Scientist: The target is a phage-related protein from Methanobrevibacter, possibly just one domain of it, and the binder is a 71-residue minibinder.

Target: MLPVFIPNLPDCEYQYGEKPLTADQIIQFARDYEEWLIVDLEHEFLYTGQVIGTVIKSHVNTEPVTVKFIDSTPREYPTGTWFVTLKITNQDVIQGIHNEHYTGGSATTIEREDTDKLRKILNVPITSTTKSKIKRIPISEIKNPVVITISIVHSPCVPLANFVV

Starting binder: SKSNLVVTPDTFRELLRLYRDGQKDEAFALMDEILNSEADLAEVLADFSDDDIALVWNIYLDYMSGSIRHQ

Folding the sequences together gives this model.
Amino acid sequence: MLPVFIPNLPDCEYQYGEKPLTADQIIQFARDYEEWLIVDLEHEFLYTGQVIGTVIKSHVNTEPVTVKFIDSTPREYPTGTWFVTLKITNQDVIQGIHNEHYTGGSATTIEREDTDKLRKILNVPITSTTKSKIKRIPISEIKNPVVITISIVHSPCVPLANFVV
Amino acid sequence: SKSNLVVTPDTFRELLRLYRDGQKDEAFALMDEILNSEADLAEVLADFSDDDIALVWNIYLDYMSGSIRHQ
């Protein structure tokens, strides 16, 4: 199980003046993601077309919950935390999680106005071998963001967005 | 908004030419019209080489680069 967004928690973008996400914003992200359900590695889906797993469950908690990190450390997550349960199917990624190389998850977002455009071009097979380095852009610079992927990552931007049991 | 552009294989050949020639603003404007059109892009691109399809994808990613973010 993986917390993706935690309400009112400063993340790695906070130092650039970004406001923490609210529970209402997180609820909307979870709803938007129901139309995408892409699970990728290190935000690489748009460059490689690779999907590494499936979504088993997605929910935003309605009461505080205490869960344990994969290392047995207990953490309390407030109401409005978005949790996903993933089935990882890529064997190298499974080994990376077991070896604690991949510690958690991170969301990939796009502008809502671009979702129909992405849908349109996604019916063309992704054959690019060229990787462009995606510039990290704070979520508040995207005026109406939509989560399209949840990525398994080495270092999540959101604090406590680590695997839990 | 929807585009009235009729998208053909020659539309994509023009897209690739504009981008290769360094006319990025014109290429992005054409990409925007293609993406807002009613065309089935897989059908239009069916006979294109893998290299040209990869360039279409690179143009798309460059076109939307300010709209993608990871967290």

Where do they meet?

Colleague: The binder's helices cover a target helix bearing Lys117, Leu118, Lys120 and Ile121, plus the following loop. The binder's tail pairs with the target strand from Ser106 to Glu111. Nothing is measured in a lab: structures and effects alike are computed predictions. Each design is compared with the parent, the best design so far.

Scientist: What does W57R+Y60F do?

Colleague: Binder Trp57 lies against target Ile121, Leu122 and Ile126, and binder Tyr60 against target Leu118 and Ile121. Computed binding goes down. Of the tryptophan's three nonpolar partners, arginine keeps only Ile126, while phenylalanine keeps both of the tyrosine's. Lost packing at position 57 is the likelier cause, though neither mutation is isolated here.

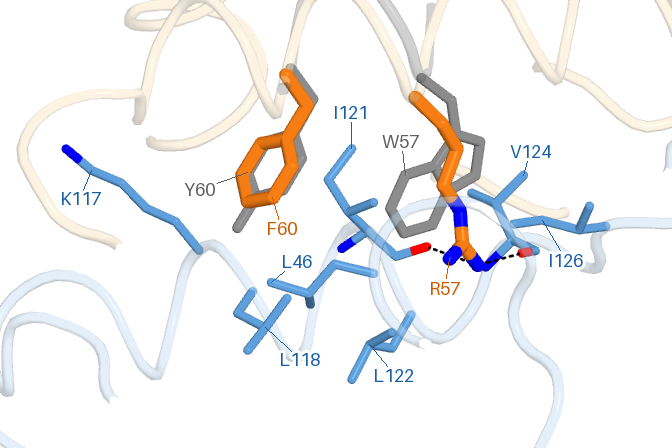
W57R+Y60F near target Leu118, Ile121 and Ile126, with old side chains gray, new ones orange and target residues blue. The close-ups each come from a single predicted structure, whose polar contacts are dashed; the description keeps to bonds found in a majority of the models.

Scientist: And H70Q, where the binder's histidine rests on target His43?

Colleague: Computed binding is about level, so the parent stays. Glutamine reaches the same partner, suggesting that this contact needs no ring.

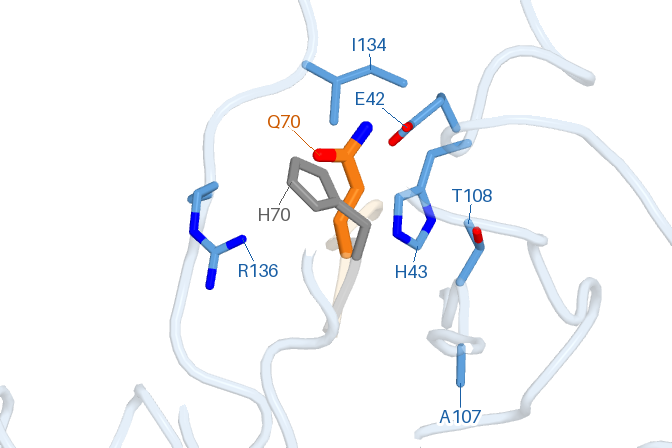
H70Q beside target His43 and Thr108.

Scientist: What about L45D+N58A+G66S+I68F?

Colleague: Binder Leu45 meets target Val124, and binder Ile68 meets target Leu46 and Ile134. The asparagine and glycine only graze the target. Computed binding drops sharply, and the binder cannot be placed reliably. A charge facing valine or a crowded aromatic ring could be responsible.

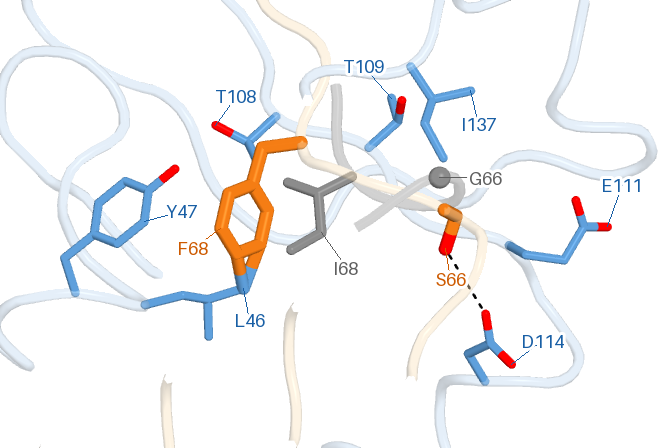
I68F and G66S near target Leu46, Tyr47 and Ile137.

Scientist: How does W57F fare, at the tryptophan touching target Ile121, Leu122 and Ile126?

Colleague: It sends computed binding far down. Phenylalanine touches target Ile121, Val124 and Ile126 but misses Leu122, and the binder shifts. Tryptophan's larger ring and its hydrogen-bond donor probably both help seat this helix.

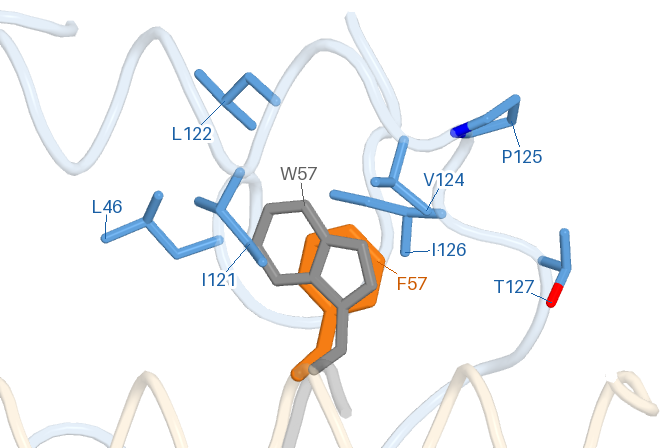
W57F among target Ile121, Leu122, Val124 and Ile126.

Scientist: What happens with H70Q+Q71F?

Colleague: The histidine adjoins target His43, while binder Gln71 touches target Phe5 and hydrogen-bonds to target Asp11. Computed binding hardly moves, and neither mutation is kept. The phenylalanine meets target Phe5, Ala107, Thr109 and Ile139, so added packing may just offset the lost bond.

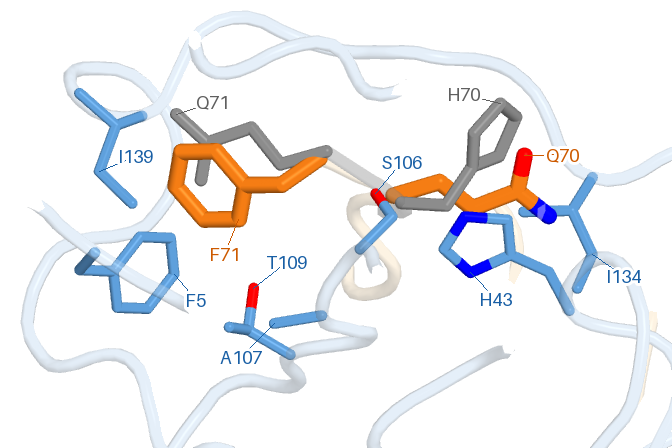
H70Q+Q71F near target Phe5, His43 and Ile139.

Scientist: And E33D+A46K+N58D+Q71F?

Colleague: Binder Glu33 and Ala46 have no steady partners, Asn58 brushes target Thr130, and Gln71 meets target Phe5 and Asp11. Computed binding goes up, and all four mutations enter the parent. Binder Asp58 hydrogen-bonds to target Ser128 and Thr129, and the phenylalanine touches target Phe5 and Ile139. A carboxylate suits those loop hydroxyls, which may explain the gain, but no single mutation can be credited.

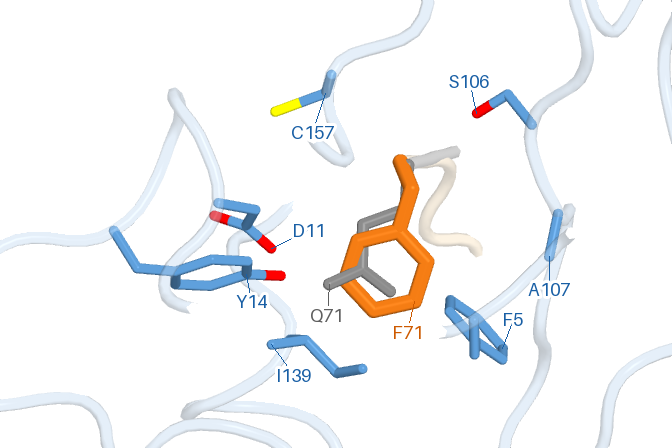
Q71F near target Phe5, Asp11 and Ile139.

Scientist: What of I53L, at a binder residue that skims target Val124, Pro125 and Thr127?

Colleague: Computed binding falls. Leucine is similarly peripheral, and binder Asp58 loses its bond to target Ser128. The different branching might disturb the fit to this loop, but the contacts give no clear explanation.

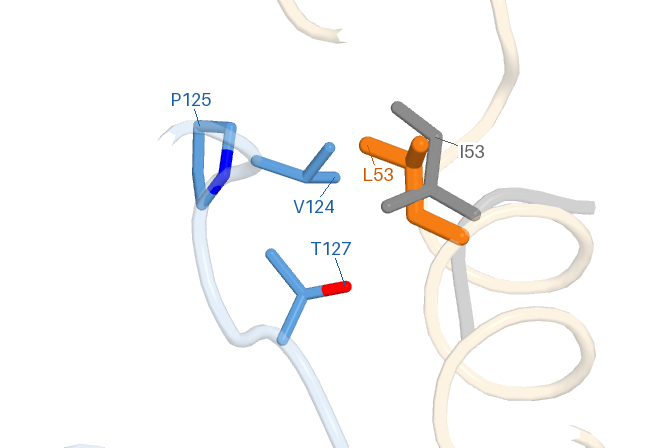
I53L beside target Val124, Pro125 and Thr127.

Scientist: Binder Asp32 forms a salt bridge with target Lys117. What does D32W do?

Colleague: There is a large drop in computed binding. Tryptophan scarcely reaches the lysine, which also loses its hydrogen bond with binder Tyr63. The acid probably supplies a complementary charge and holds the lysine in position.

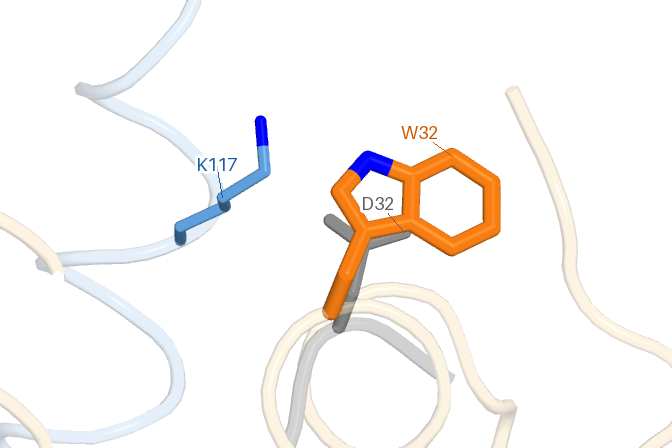
D32W beside target Lys117.

Scientist: How about L35E+L41A+L45Y+G66Q?

Colleague: Binder Leu35 covers target Lys117 and Ile121, Leu41 meets target Lys120, and Leu45 meets target Val124. The glycine grazes target Ile137. Computed binding goes far down, leaving no trustworthy arrangement to inspect. Making these leucines charged, smaller and bulkier, respectively, plausibly spoils a shared nonpolar face.

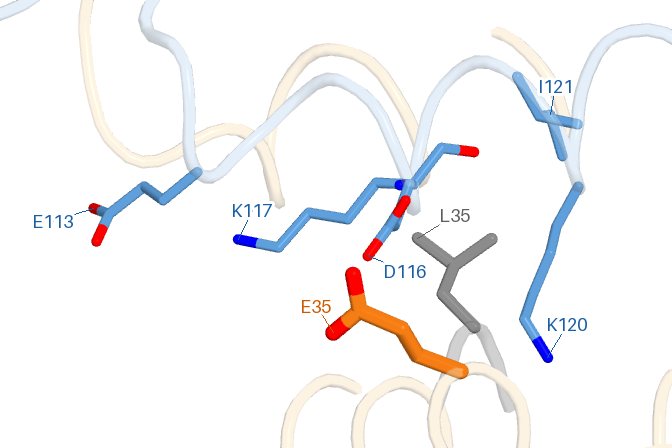
L35E near target Lys117, Lys120 and Ile121.

Scientist: And F71L, where the binder's ring touches target Phe5 and Ile139?

Colleague: Computed binding holds steady, and the parent keeps phenylalanine. Leucine preserves both contacts and the backbone bonds to target Ser106 and Ala107, so aromaticity seems unnecessary in this parent.

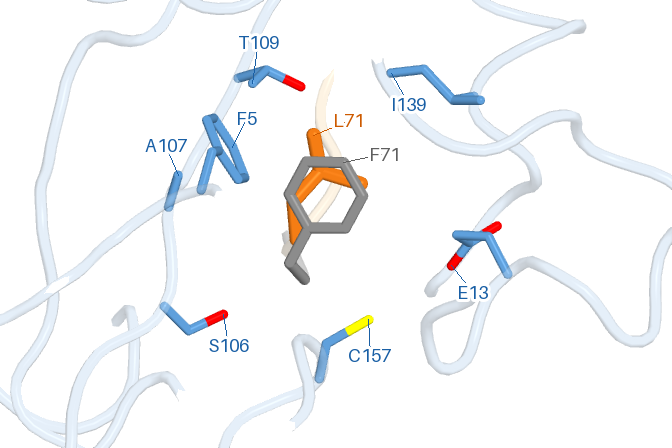
F71L near target Phe5, Ala107 and Ile139.

Scientist: What comes of L41R+W57M+G66Y+H70F?

Colleague: The leucine touches target Lys120, the tryptophan covers the patch around target Ile121, the glycine skims target Ile137, and the histidine contacts target His43 and Arg136. Computed binding falls steeply, and the binder's placement is uncertain. Removing the tryptophan is a reasonable suspect given W57F, although the other mutations may contribute.

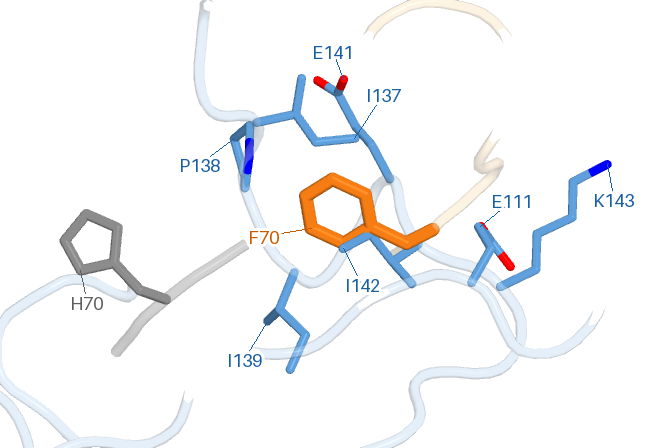
H70F, overlaid on the parent's pose, with target Ile137, Pro138 and Ile139.

Scientist: What about L41I+D58A?

Colleague: Binder Leu41 leans on target Lys120, and binder Asp58 bonds to target Ser128 and Thr129. Computed binding goes down a long way. Isoleucine keeps the lysine and adds target Val124, but alanine has no steady partner, and binder Leu35 loses target Ile121. The missing loop bonds may matter most, though altered helix packing could too.

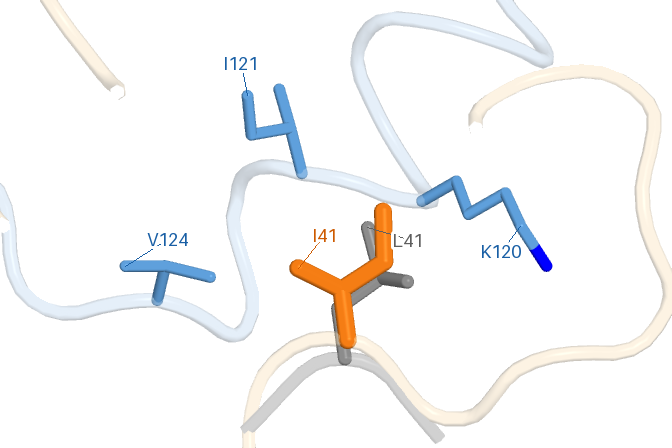
L41I near target Lys120, Ile121 and Val124.

Scientist: And R69Q+H70Q?

Colleague: Binder Arg69 forms a salt bridge with target Glu13 and lies along target Pro138, Ile139 and Ile142. The histidine contacts target His43 and Arg136. Computed binding rises, making this the parent. Binder Gln69 hydrogen-bonds to target Glu13 and Thr109, Gln70 retains target His43, and Phe71 gains target Glu13 and Cys157. A shorter side chain at 69 may let the tail settle better. H70Q changed little earlier, but that was in another parent.

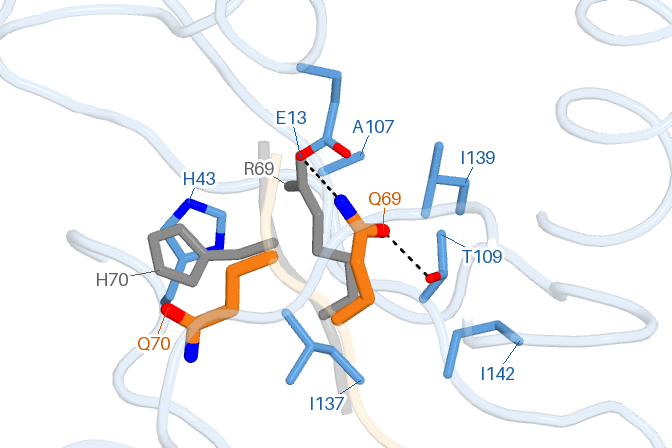
R69Q+H70Q near target Glu13, His43 and Thr109.

Scientist: How does A39E+D58P+Y60W+Q70D fare?

Colleague: The alanine's backbone bonds to target Lys120 and the aspartate to target Ser128. The tyrosine covers target Leu118 and Ile121, and the glutamine adjoins target His43. Computed binding plunges, with no dependable model of the complex. Proline could break the helix and tryptophan could crowd the interface, but the causes cannot be separated.

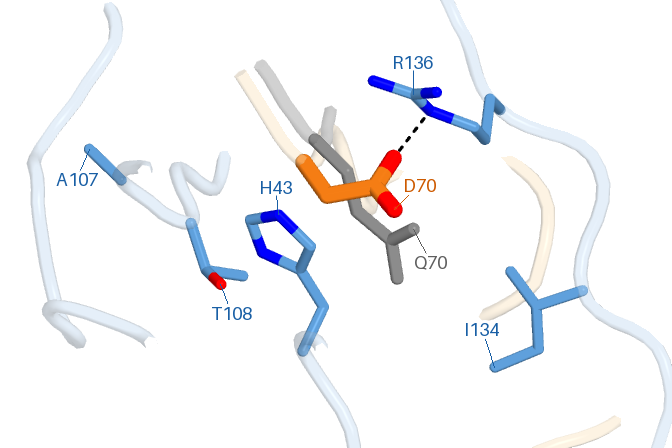
Q70D near target His43, Thr108 and Arg136.

Scientist: What does Y60F do alone, where the binder's tyrosine meets target Leu118 and Ile121?

Colleague: It takes computed binding up and is carried forward. Phenylalanine keeps both partners and adds target Lys117, while binder Met64 gains target Ile110. This largely nonpolar spot probably prefers a ring without a hydroxyl. That also points to W57R as the problem in W57R+Y60F, although the parents differ.

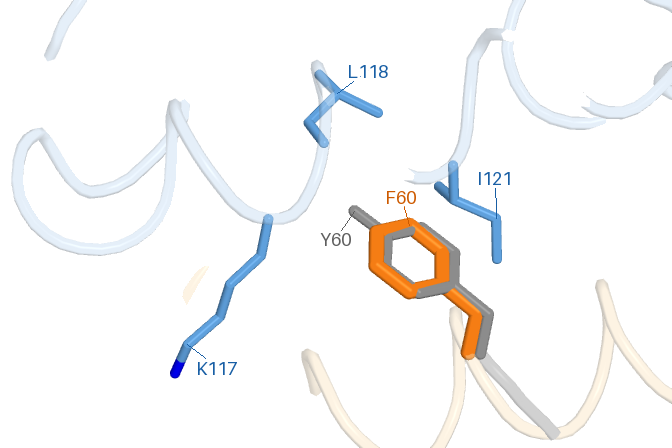
Y60F against target Lys117, Leu118 and Ile121.

Scientist: What about I34S+L41A+F60L+L61V?

Colleague: Binder Ile34 grazes target Lys120, Leu41 and Phe60 both reach target Ile121, and Leu61 meets target Tyr47 and Ile134. Computed binding goes down heavily. Binder Leu60 keeps the ring's partners, but Ala41 and Val61 make only glancing contact, and Ser34 has no steady partner. Shrinking several side chains together likely leaves the interface underfilled.

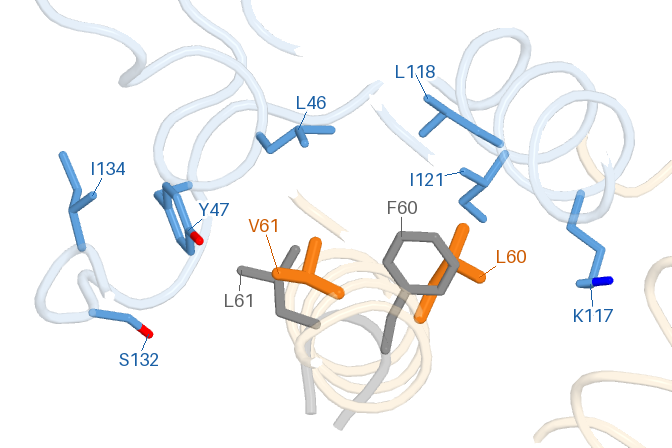
F60L and L61V near target Tyr47, Leu118, Ile121 and Ile134.

Scientist: And E38D+Y63F+S67R+F71A?

Colleague: The glutamate brushes target Lys120, the tyrosine bonds to target Lys117, and the serine to target Glu111 and Asp114. The phenylalanine sits among target Phe5, Leu21, Ile139 and Cys157. Computed binding ends up far lower. Arginine forms salt bridges with target Glu113 and Asp114, but the tyrosine's bond and the serine's backbone pairing disappear, and alanine's packing is reduced to target Cys157. Those losses presumably outweigh the new charge pairs.

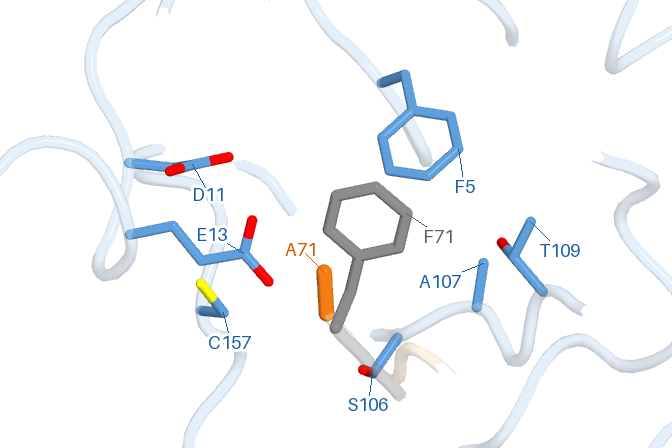
F71A near target Phe5, Ala107 and Cys157.

Scientist: Which design is best overall?

Colleague: The one carrying E33D+A46K+N58D+Y60F+R69Q+H70Q+Q71F. Its computed binding is far above the start's, and its interface is confidently predicted.

Final binder: SKSNLVVTPDTFRELLRLYRDGQKDEAFALMDDILNSEADLAEVLKDFSDDDIALVWDIFLDYMSGSIQQF

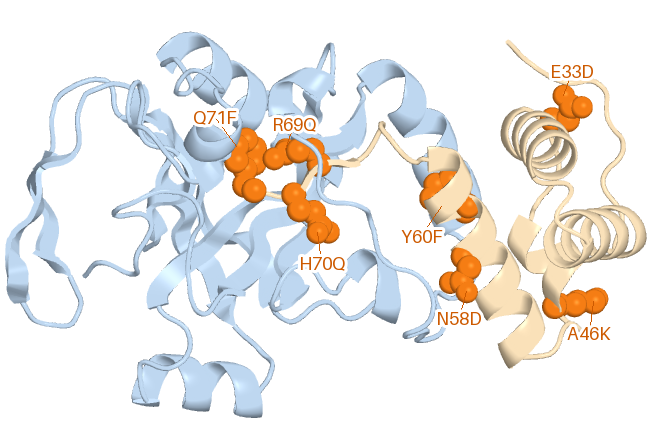
The whole final complex, with the target pale blue, the binder pale orange and side chains that differ from the start as orange spheres.

Scientist: So what does this target want from a binder?

Colleague: Around target Ile121, the predictions favor a well-filled nonpolar face, with tryptophan at binder position 57 and phenylalanine at 60. They also favor aspartate at 32, opposite target Lys117, and isoleucine over leucine at 53. Single mutations support each of these. With less certainty, because the mutations come in groups, they favor leucines at 35, 41, 45 and 61, aspartate at 58 near the target's polar loop, and a hydrogen-bonding tyrosine at 63.

In the binder's tail, they favor backbone pairing with the target strand, with Ser67, Ile68, Gln69 and a sizeable side chain at 71, such as phenylalanine or leucine. Position 70 accepts histidine or glutamine. The predictions argue against replacing the tryptophan, breaking the salt bridge to target Lys117, or shrinking or charging the nonpolar face.